A phenylalanine, its ring lying among hydrophobic side chains with lysines close by, marks this site on DNA distortion polypeptide 3 from Enterobacterales. The binders compared here are variants of a helical minibinder of 94 residues. All structures and binding effects come from computation, not measurement.

Target sequence: MEFRVKEFINDKYTKAVNILKDNLKENYHVFYGVRLSEILFPASEYGSEAFFKEFESINSITLPLVIFDTQERKTVMVISLEDMLDLSLLCDEILEFFVISNFADLLKDERLVSLYK

Starting binder sequence: GEEDQEIYDFGMEQLEEAEDFVEQFGEENGISEEDLEQIEELLDQFVDDIEEIVDSGDSYSEKKQRLAKSYNKLNVKEFSILRQALKEAKAANQ

Structure prediction before any mutation:
């Protein structure tokens, strides 16, 4: 059995990663392709049926752009360049989740710009 | 060859994307002649880079990597100029 390397990230997200890397304060780093289960954990009792359903839900979602604070070791916000309805429904009050419709929003979004140099 | 034409065409699509971003910015926010001239120089340099990469003796894979690197430089510099232009526009409206 053999495997081949696939293209991990498209041009649109590559552009956003590079722009963010150049503009974010030193302690903020951008990650692409973080699984939601790396950040969230089910609230239900371990081993219950509800626990497994909750885990399957968050384990099936890959986050596009995650801004990470290396000093506090926590997620600051999640940014998508397209609508992710399932993500917004799951994360609305738990994570700072934003949809950026175009690159002009990278210039203007006050929550994001407050993290810039 | 056909590979060189693909590289050129892709570079020109990237150029159009960068030009459209600046045009939209100017319509929404205004842009000074100085800032626009700096961006036009960046766009002209990117065109020169596309032509140099296409005409090089590099492999197709190397040409793709060089084009991506050149486009990244364009995006970062363009974004920096537009970020400064936005600050100037806000200050002028104070």
């Amino acid at each position: 059995m053999e495997f081949r390397v696939k293209e991990f990230i498209n041009d649109k997200y590559t552009k956003a990663v590079n722009i963010l890397k150049d503009n974010l304060k030193e302690n903020y780093h951008v990650f692409y392709g973080v699984r939601l289960s790396e950040i969230l954990f089910p609230a239900s009792e371990y081993g219950s049926e509800a626990f497994f359903k909750e885990f399957e839900s968050i384990n099936s979602i890959t986050l596009p752009l995650v801004i990470f604070d290396t000093q506090e070791r926590k997620t600051v916000m999640v940014i998508s360049l397209e609508d992710m309805l399932d993500l917004s429904l799951l994360c609305d009050e738990i994570l700072e989740f934003f949809v950026i419709s175009n690159f002009a929003d990278l210039l203007k979004d006050e929550r994001l710009v407050s993290l810039y140099k | 060859g056909e590979e060189d034409q693909e590289i050129y065409d892709f570079g020109m699509e990237q150029l159009e994307e960068a030009e459209d971003f600046v045009e939209q910015f100017g319509e929404e926010n205004g842009i000074s002649e100085e800032d626009l001239e700096q961006i036009e120089e960046l766009l002209d340099q990117f065109v020169d880079d596309i032509e140099e990469i296409v005409d090089s003796g590099d492999s197709y894979s190397e040409k793709k990597q060089r084009l991506a690197k050149s486009y990244n430089k364009l995006n970062v510099k363009e974004f920096s100029i537009l970020r400064q232009a936005l600050k100037e526009a806000k200050a002028a409206n104070q």

Each design is made from the parent, the best binder so far, and compared with it. Edits always refer to the binder.

Q: Binder Phe79, on helix 3, rests against target Ile19, Asn23, Leu106 and Leu107. Would F79Y hurt the binder's grip?

A: Yes, it is predicted to weaken binding greatly. No reliable bound structure emerges. The added hydroxyl may be hard to accommodate in this mostly hydrophobic patch.

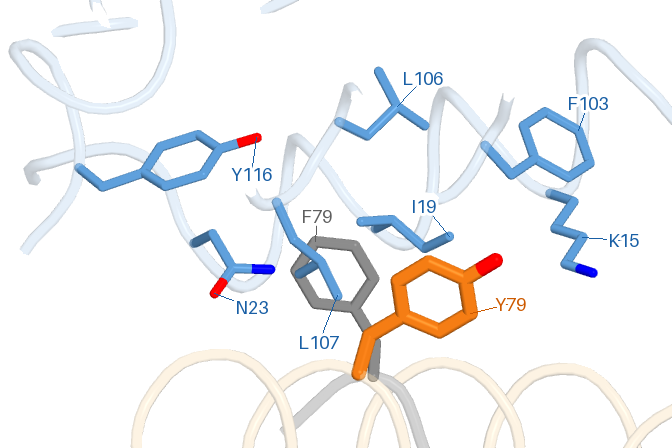
F79Y, with the old side chain in gray, the new in orange, and target residues including Ile19, Asn23 and Leu107 in blue. Each close-up shows one of several predicted models, with close polar atoms joined by dashes; only those that persist from model to model count as bonds in the text.

Q: F79W puts a larger ring against the same patch. How would you characterise its effect?

A: Strongly unfavourable: predicted binding suffers, and again the binder cannot be placed with confidence. The space probably suits nothing much larger than phenylalanine.

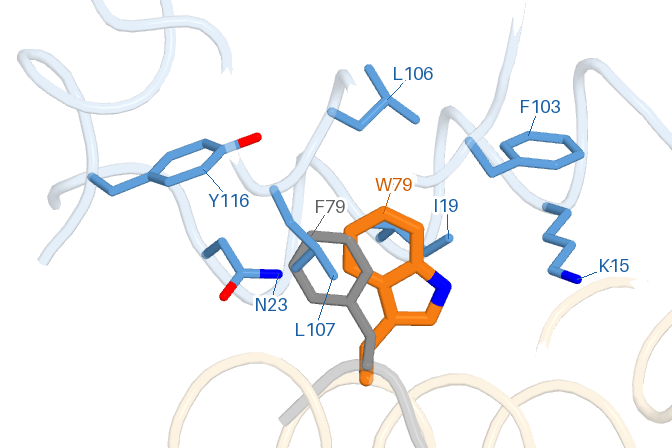
F79W among target Ile19, Asn23, Phe103 and Leu107.

Q: Binder Glu17, on helix 1, forms a salt bridge with target Lys15. Is E17H a gain, a loss or neutral?

A: Neutral, as modelled. His17 only grazes the lysine, while binder Phe21 reaches target Leu107 and binder Tyr71 hydrogen-bonds to target Asp11, perhaps offsetting the lost bridge. The edit is not kept.

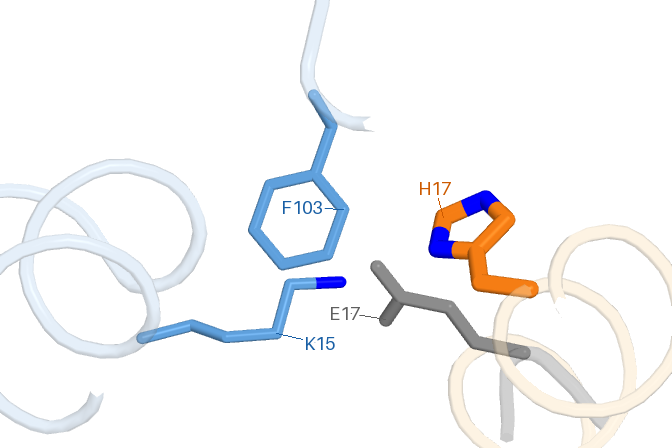
E17H beside target Lys15 and Phe103.

Q: Binder Asn72 hydrogen-bonds to target Asn18, and binder Leu86 touches target Leu107. Binder Arg83 lies against target Leu107 and Tyr116, hydrogen-bonding to Asn23 and the Lys117 backbone. Does N72Q+R83M+L86V make the binder stickier?

A: No, far less sticky by prediction, with no dependable pose. Methionine cannot donate arginine's hydrogen bonds and valine has less reach than leucine, but the three edits cannot be judged separately.

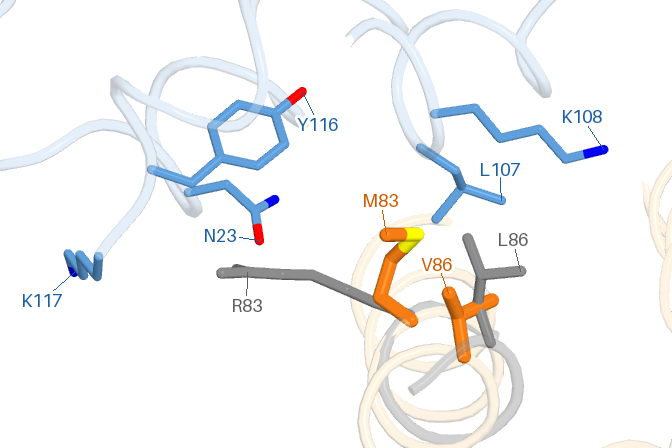
R83M and L86V laid onto the parent's pose, near target Leu107, Tyr116 and Lys117.

Q: Binder Phe21, on helix 1, contacts target Phe103 and Ala104. Following F21E, how does the binder compare with the parent?

A: It is predicted to bind far better and becomes the parent. Glu21 forms a salt bridge with target Lys15 while still touching Phe103, which binder Phe79 and Leu82 now also meet. Binder Leu86 reaches target Lys108. An acid probably fits because its carbons can lie against the ring while its tip pairs with the lysine.

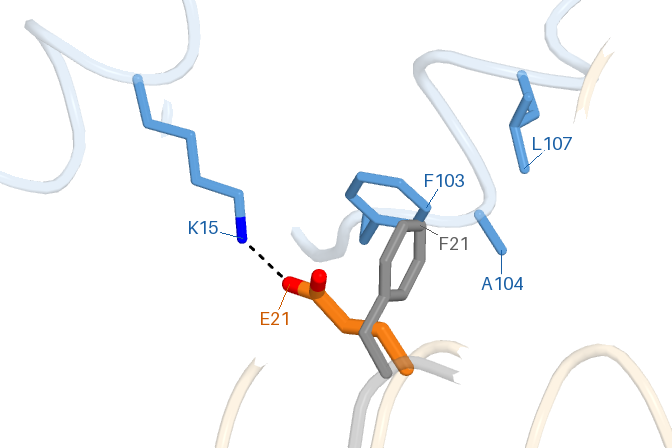
F21E with target Lys15, Phe103, Ala104 and Leu107.

Q: Binder Glu21, Asn72 and Leu86 now engage target Lys15, Asn18 and Lys108, respectively. Would E21K+N72Y+L86V loosen the grip?

A: Yes, computed binding weakens sharply, and no convincing complex forms. A lysine facing target Lys15 is a plausible cause, though the other edits may contribute.

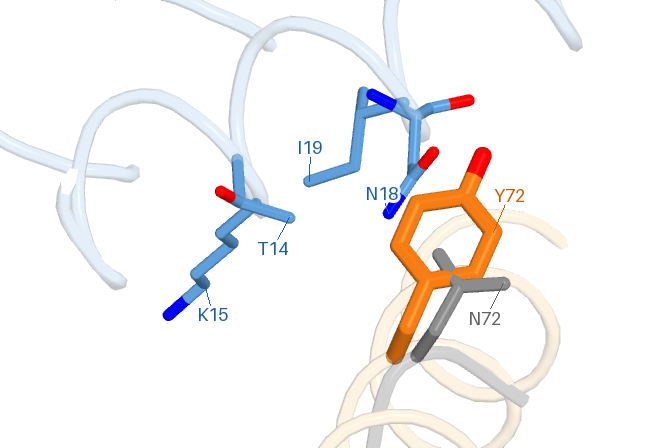
N72Y laid onto the parent's pose, near target Lys15, Asn18 and Ile19.

Q: In this parent, binder Phe79 touches target Ile19, Asn23, Phe103, Leu106, Leu107 and Tyr116. What effect does F79W have here?

A: A very unfavourable one on predicted binding. Trp79 picks up target Ala104 but loses Asn23, Leu106 and Tyr116, and the salt bridge from binder Glu28 to target Lys108 disappears. The bulkier ring seems to sit differently and disturb the wider interface.

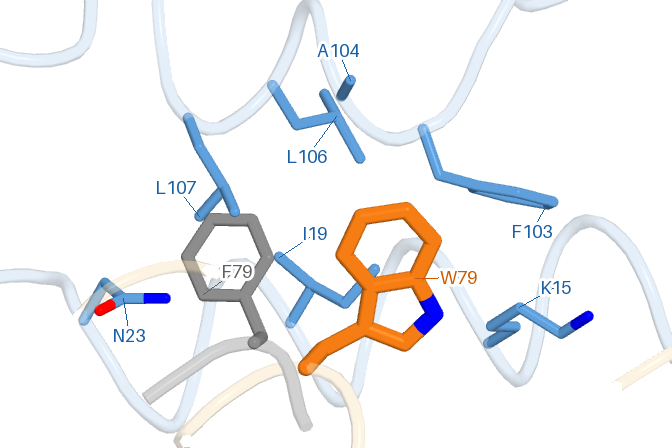
F79W with target Ile19, Phe103, Ala104 and Leu107.

Q: Binder Ala92, near the end of helix 3, has no lasting contact with the target. Is A92K a gain, a loss or neutral?

A: Neutral in the prediction. Lys92 makes no lasting contact either, which likely explains the indifference. The parent stays.

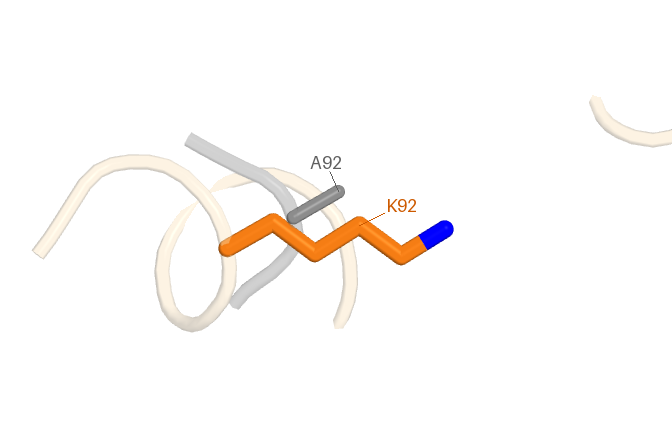
A92K, with no target residue near enough to draw.

Q: Binder Glu21 pairs with target Lys15 and leans on Phe103. Does E21R make the binder stickier?

A: No, it is expected to be much less sticky, and its placement is uncertain. This charge reversal comes alone, strengthening the inference that target Lys15 repels a positive side chain here.

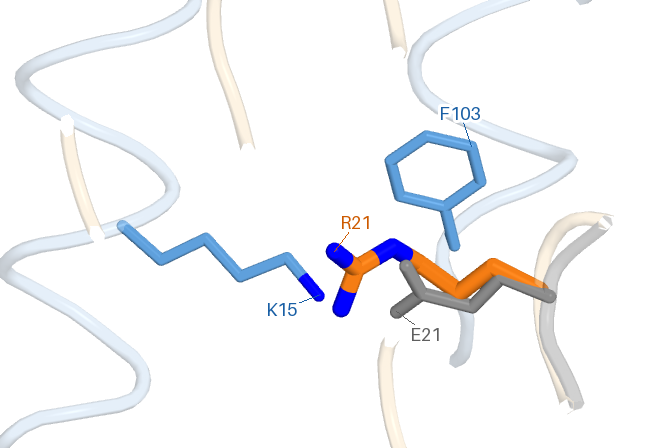
E21R laid onto the parent's pose, beside target Lys15 and Phe103.

Q: Binder Gln14 brushes target Asp11, binder Arg83 retains its starting contacts, and binder Leu86 meets target Lys108. How does Q14S+R83K+L86V compare with the parent?

A: It binds far worse in the model. Ser14 has no stable contact, and Val86 touches target Leu107 instead. Lys83 keeps target Asn23 and Leu107 but loses Tyr116 and the Lys117 backbone. Binder Glu17 and Asn29 also lose their links to target Lys15 and Lys108, though contacts appear elsewhere. Lysine may be a poor substitute for arginine's broad tip, but this design does not isolate it.

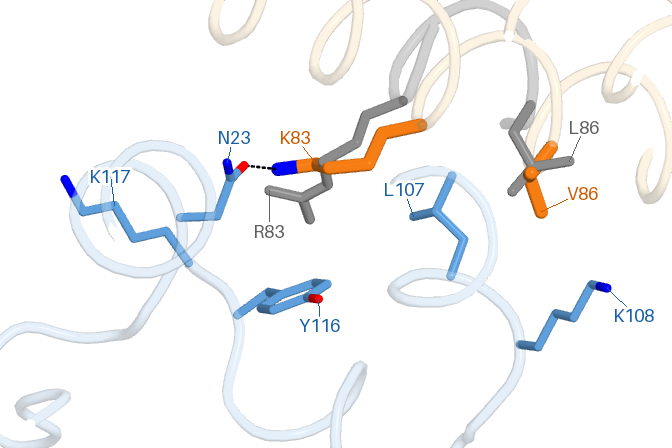
R83K and L86V with target Asn23, Leu107, Lys108, Tyr116 and Lys117.

Q: Binder Lys77, on helix 3, does not consistently touch the target. Would K77Q hurt the grip?

A: No, binding is expected to hold steady. Gln77 also stays out of the interface, and the edit is not carried forward.

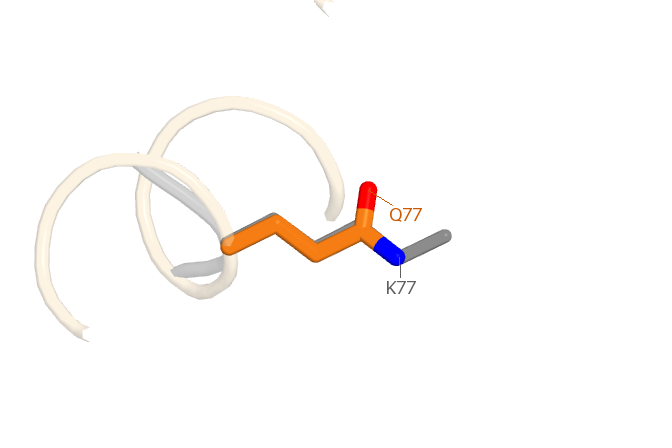
K77Q, with no target residue in drawing range.

Q: Binder Val76, on helix 3, sits against target Asn18 and Asp22. How would you characterise V76L?

A: Favourable: predicted binding improves, and this becomes the parent. Leu76 keeps both contacts and adds target Ile19, so its extra length probably carries it to the edge of the hydrophobic patch.

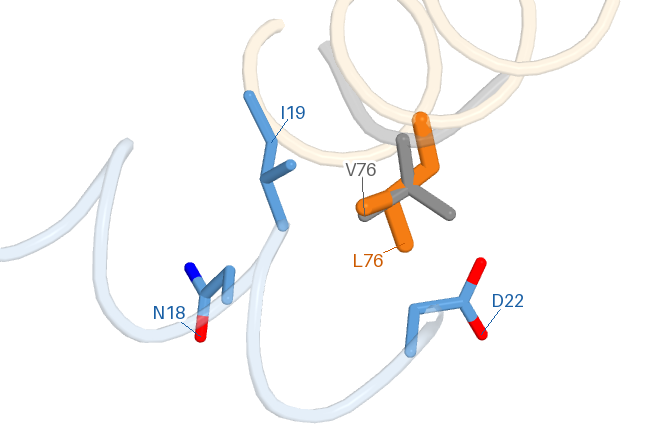
V76L against target Asn18, Ile19 and Asp22.

Q: Binder Glu21 and the loop residue Glu28 form salt bridges with target Lys15 and Lys108, and binder Asn72 hydrogen-bonds to target Asn18. Is E21D+E28Y+N72E a gain, a loss or neutral?

A: A predicted loss. Asp21 preserves the glutamate's contacts, but Tyr28 only skims target Ala104 and Lys108, and Glu72 touches target Asn18 without the hydrogen bond. Those lost polar links are the likelier cost.

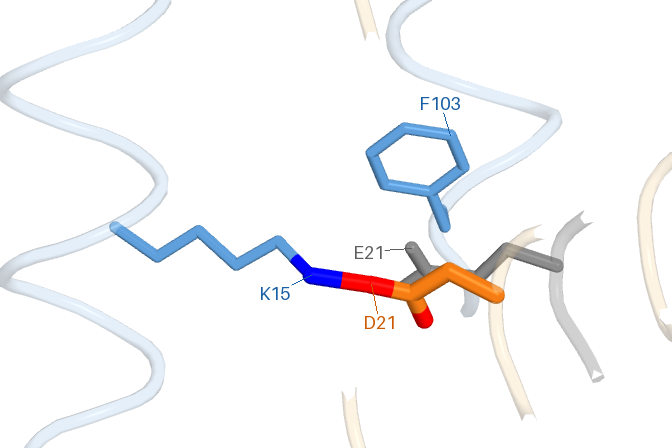
E21D beside target Lys15 and Phe103.

Q: Binder Glu21 pairs with target Lys15, binder Asn29 in the loop hydrogen-bonds to target Lys108, and binder Glu78 grazes target Phe103. Following E21D+N29D+E78V, how does the binder compare with the parent?

A: It is predicted to bind better, and all three edits carry forward. Asp21 keeps its bridge, Asp29 forms one with target Lys108, and Val78 has no steady contact. Binder Phe10 gains target Asp11, and binder Glu17 gains target Lys12 and Phe103, although binder Leu76 loses target Ile19 and binder Phe79 loses target Asn23 and Leu106. Better charge pairing may be responsible, but no single edit can take credit.

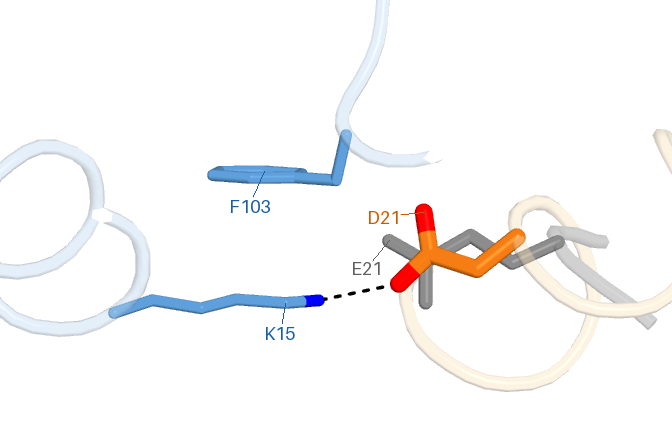
E21D with target Lys15 and Phe103.

Q: Binder Phe79 now nestles against target Ile19, Phe103 and Leu107. Does F79H make the binder stickier?

A: No, far less sticky as computed. His79 loses target Phe103, and the recently gained contacts of binder Phe10 and Glu17 vanish. A smaller, more polar ring probably covers this patch poorly.

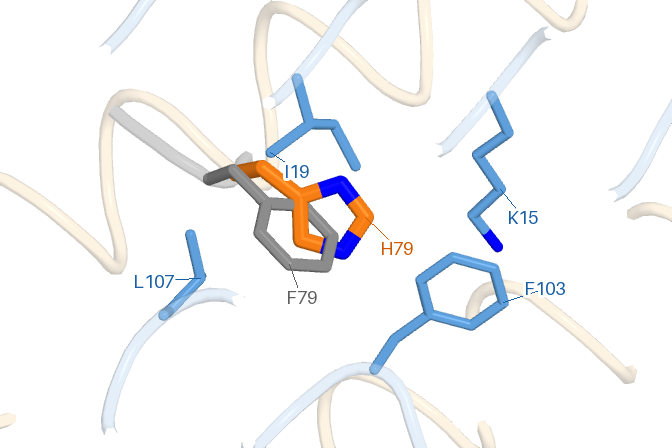
F79H among target Ile19, Phe103 and Leu107.

Q: Binder Phe10 touches target Asp11, binder Asp21 pairs with target Lys15, and binder Gln24 meets target Ala104 and, through its backbone, Lys108. Would F10K+D21E+Q24E hurt the grip?

A: Yes, it is predicted to weaken binding. Lys10 gains a salt bridge with target Asp11 and the other edited positions keep their contacts, but binder Glu17 loses target Lys12, Lys15 and Phe103. The new bridge apparently does not repay those losses.

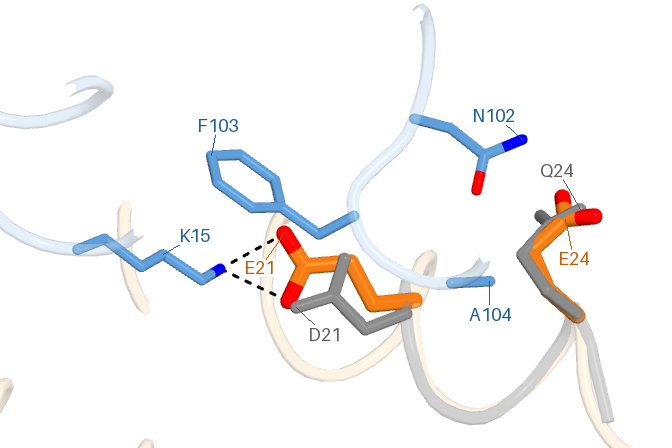
Q24E and D21E near target Lys15, Asn102, Phe103 and Ala104.

Q: Binder Gln24 touches target Ala104, binder Leu76 covers target Asn18 and Asp22, and binder Arg83 meets target Leu107, Tyr116 and the Lys117 backbone. What is the effect of Q24S+L76Y+R83Y?

A: Strongly unfavourable for modelled binding. Ser24 loses target Ala104, Tyr76 loses target Asn18, and Tyr83 keeps the packing but not the backbone hydrogen bond. Any of these could contribute.

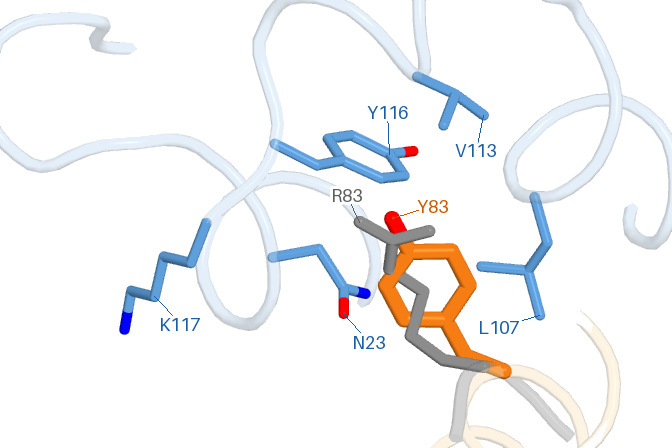
R83Y with target Leu107, Tyr116 and Lys117.

Q: Binder Asn75 lies against target Lys15, binder Arg83 bonds to the target's Lys117 backbone, and binder Lys90 pairs with target Glu110. Is N75L+R83V+K90Y a gain, a loss or neutral?

A: A large predicted loss. Removing polar links along helix 3 may be the cause, but there is no trustworthy pose in which to check.

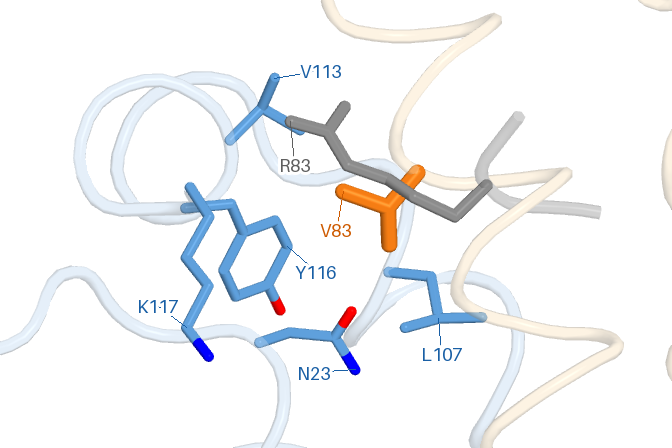
R83V near target Leu107, Tyr116 and Lys117.

Q: Binder Arg83 rests on target Leu107 and Tyr116 while its tip bonds to the Lys117 backbone. Does R83M alone make the binder stickier?

A: No, it is predicted to be less sticky. Met83 keeps the packing but loses the hydrogen bond. Binder Lys87 takes up a bond to that backbone, yet binder Phe10 and Glu17 lose contacts. Hydrophobic packing alone seems insufficient at this position.

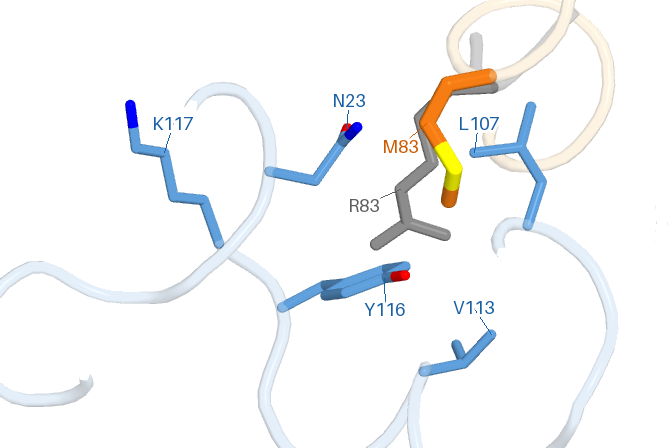
R83M beside target Leu107, Tyr116 and Lys117.

The best design overall is the one produced by E21D+N29D+E78V. It differs from the start by F21D+N29D+V76L+E78V and is predicted to bind far better, with a confidently modelled interface.

Final binder sequence: GEEDQEIYDFGMEQLEEAEDDVEQFGEEDGISEEDLEQIEELLDQFVDDIEEIVDSGDSYSEKKQRLAKSYNKLNLKVFSILRQALKEAKAANQ

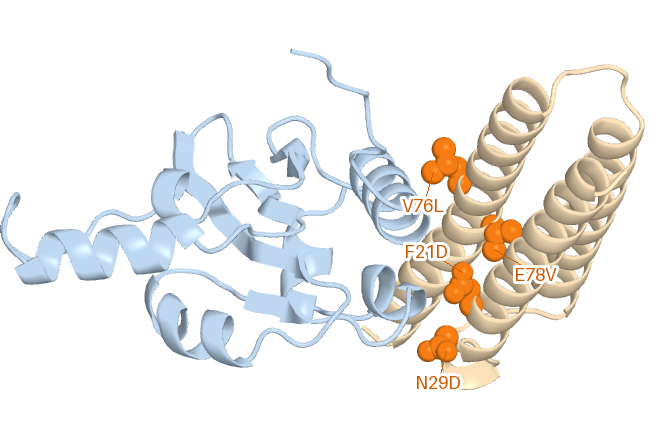
The final complex, with the target in pale blue, the binder in pale orange and side chains that differ from the start as orange spheres.

The predictions favour a closely fitted hydrophobic centre flanked by acids. Binder position 79 wants phenylalanine against target Ile19, Phe103 and Leu107, and leucine does better than valine at nearby position 76. Position 83 favours arginine, which can both lie against target Leu107 and Tyr116 and hydrogen-bond to the Lys117 backbone.

The largest predicted gain comes from an acid at binder position 21, facing target Lys15, and both glutamate and aspartate make that bridge. The best design also sets binder Glu17 against target Lys12 and Lys15, binder Asp29 against target Lys108, binder Asn72 against target Asn18 and binder Lys90 against target Glu110, though their individual worth is less certain.

The predictions argue against a positive charge at binder position 21, against tyrosine, tryptophan or histidine at 79, and against giving up Arg83. Edits away from the interface, at binder positions 77 and 92, make little predicted difference.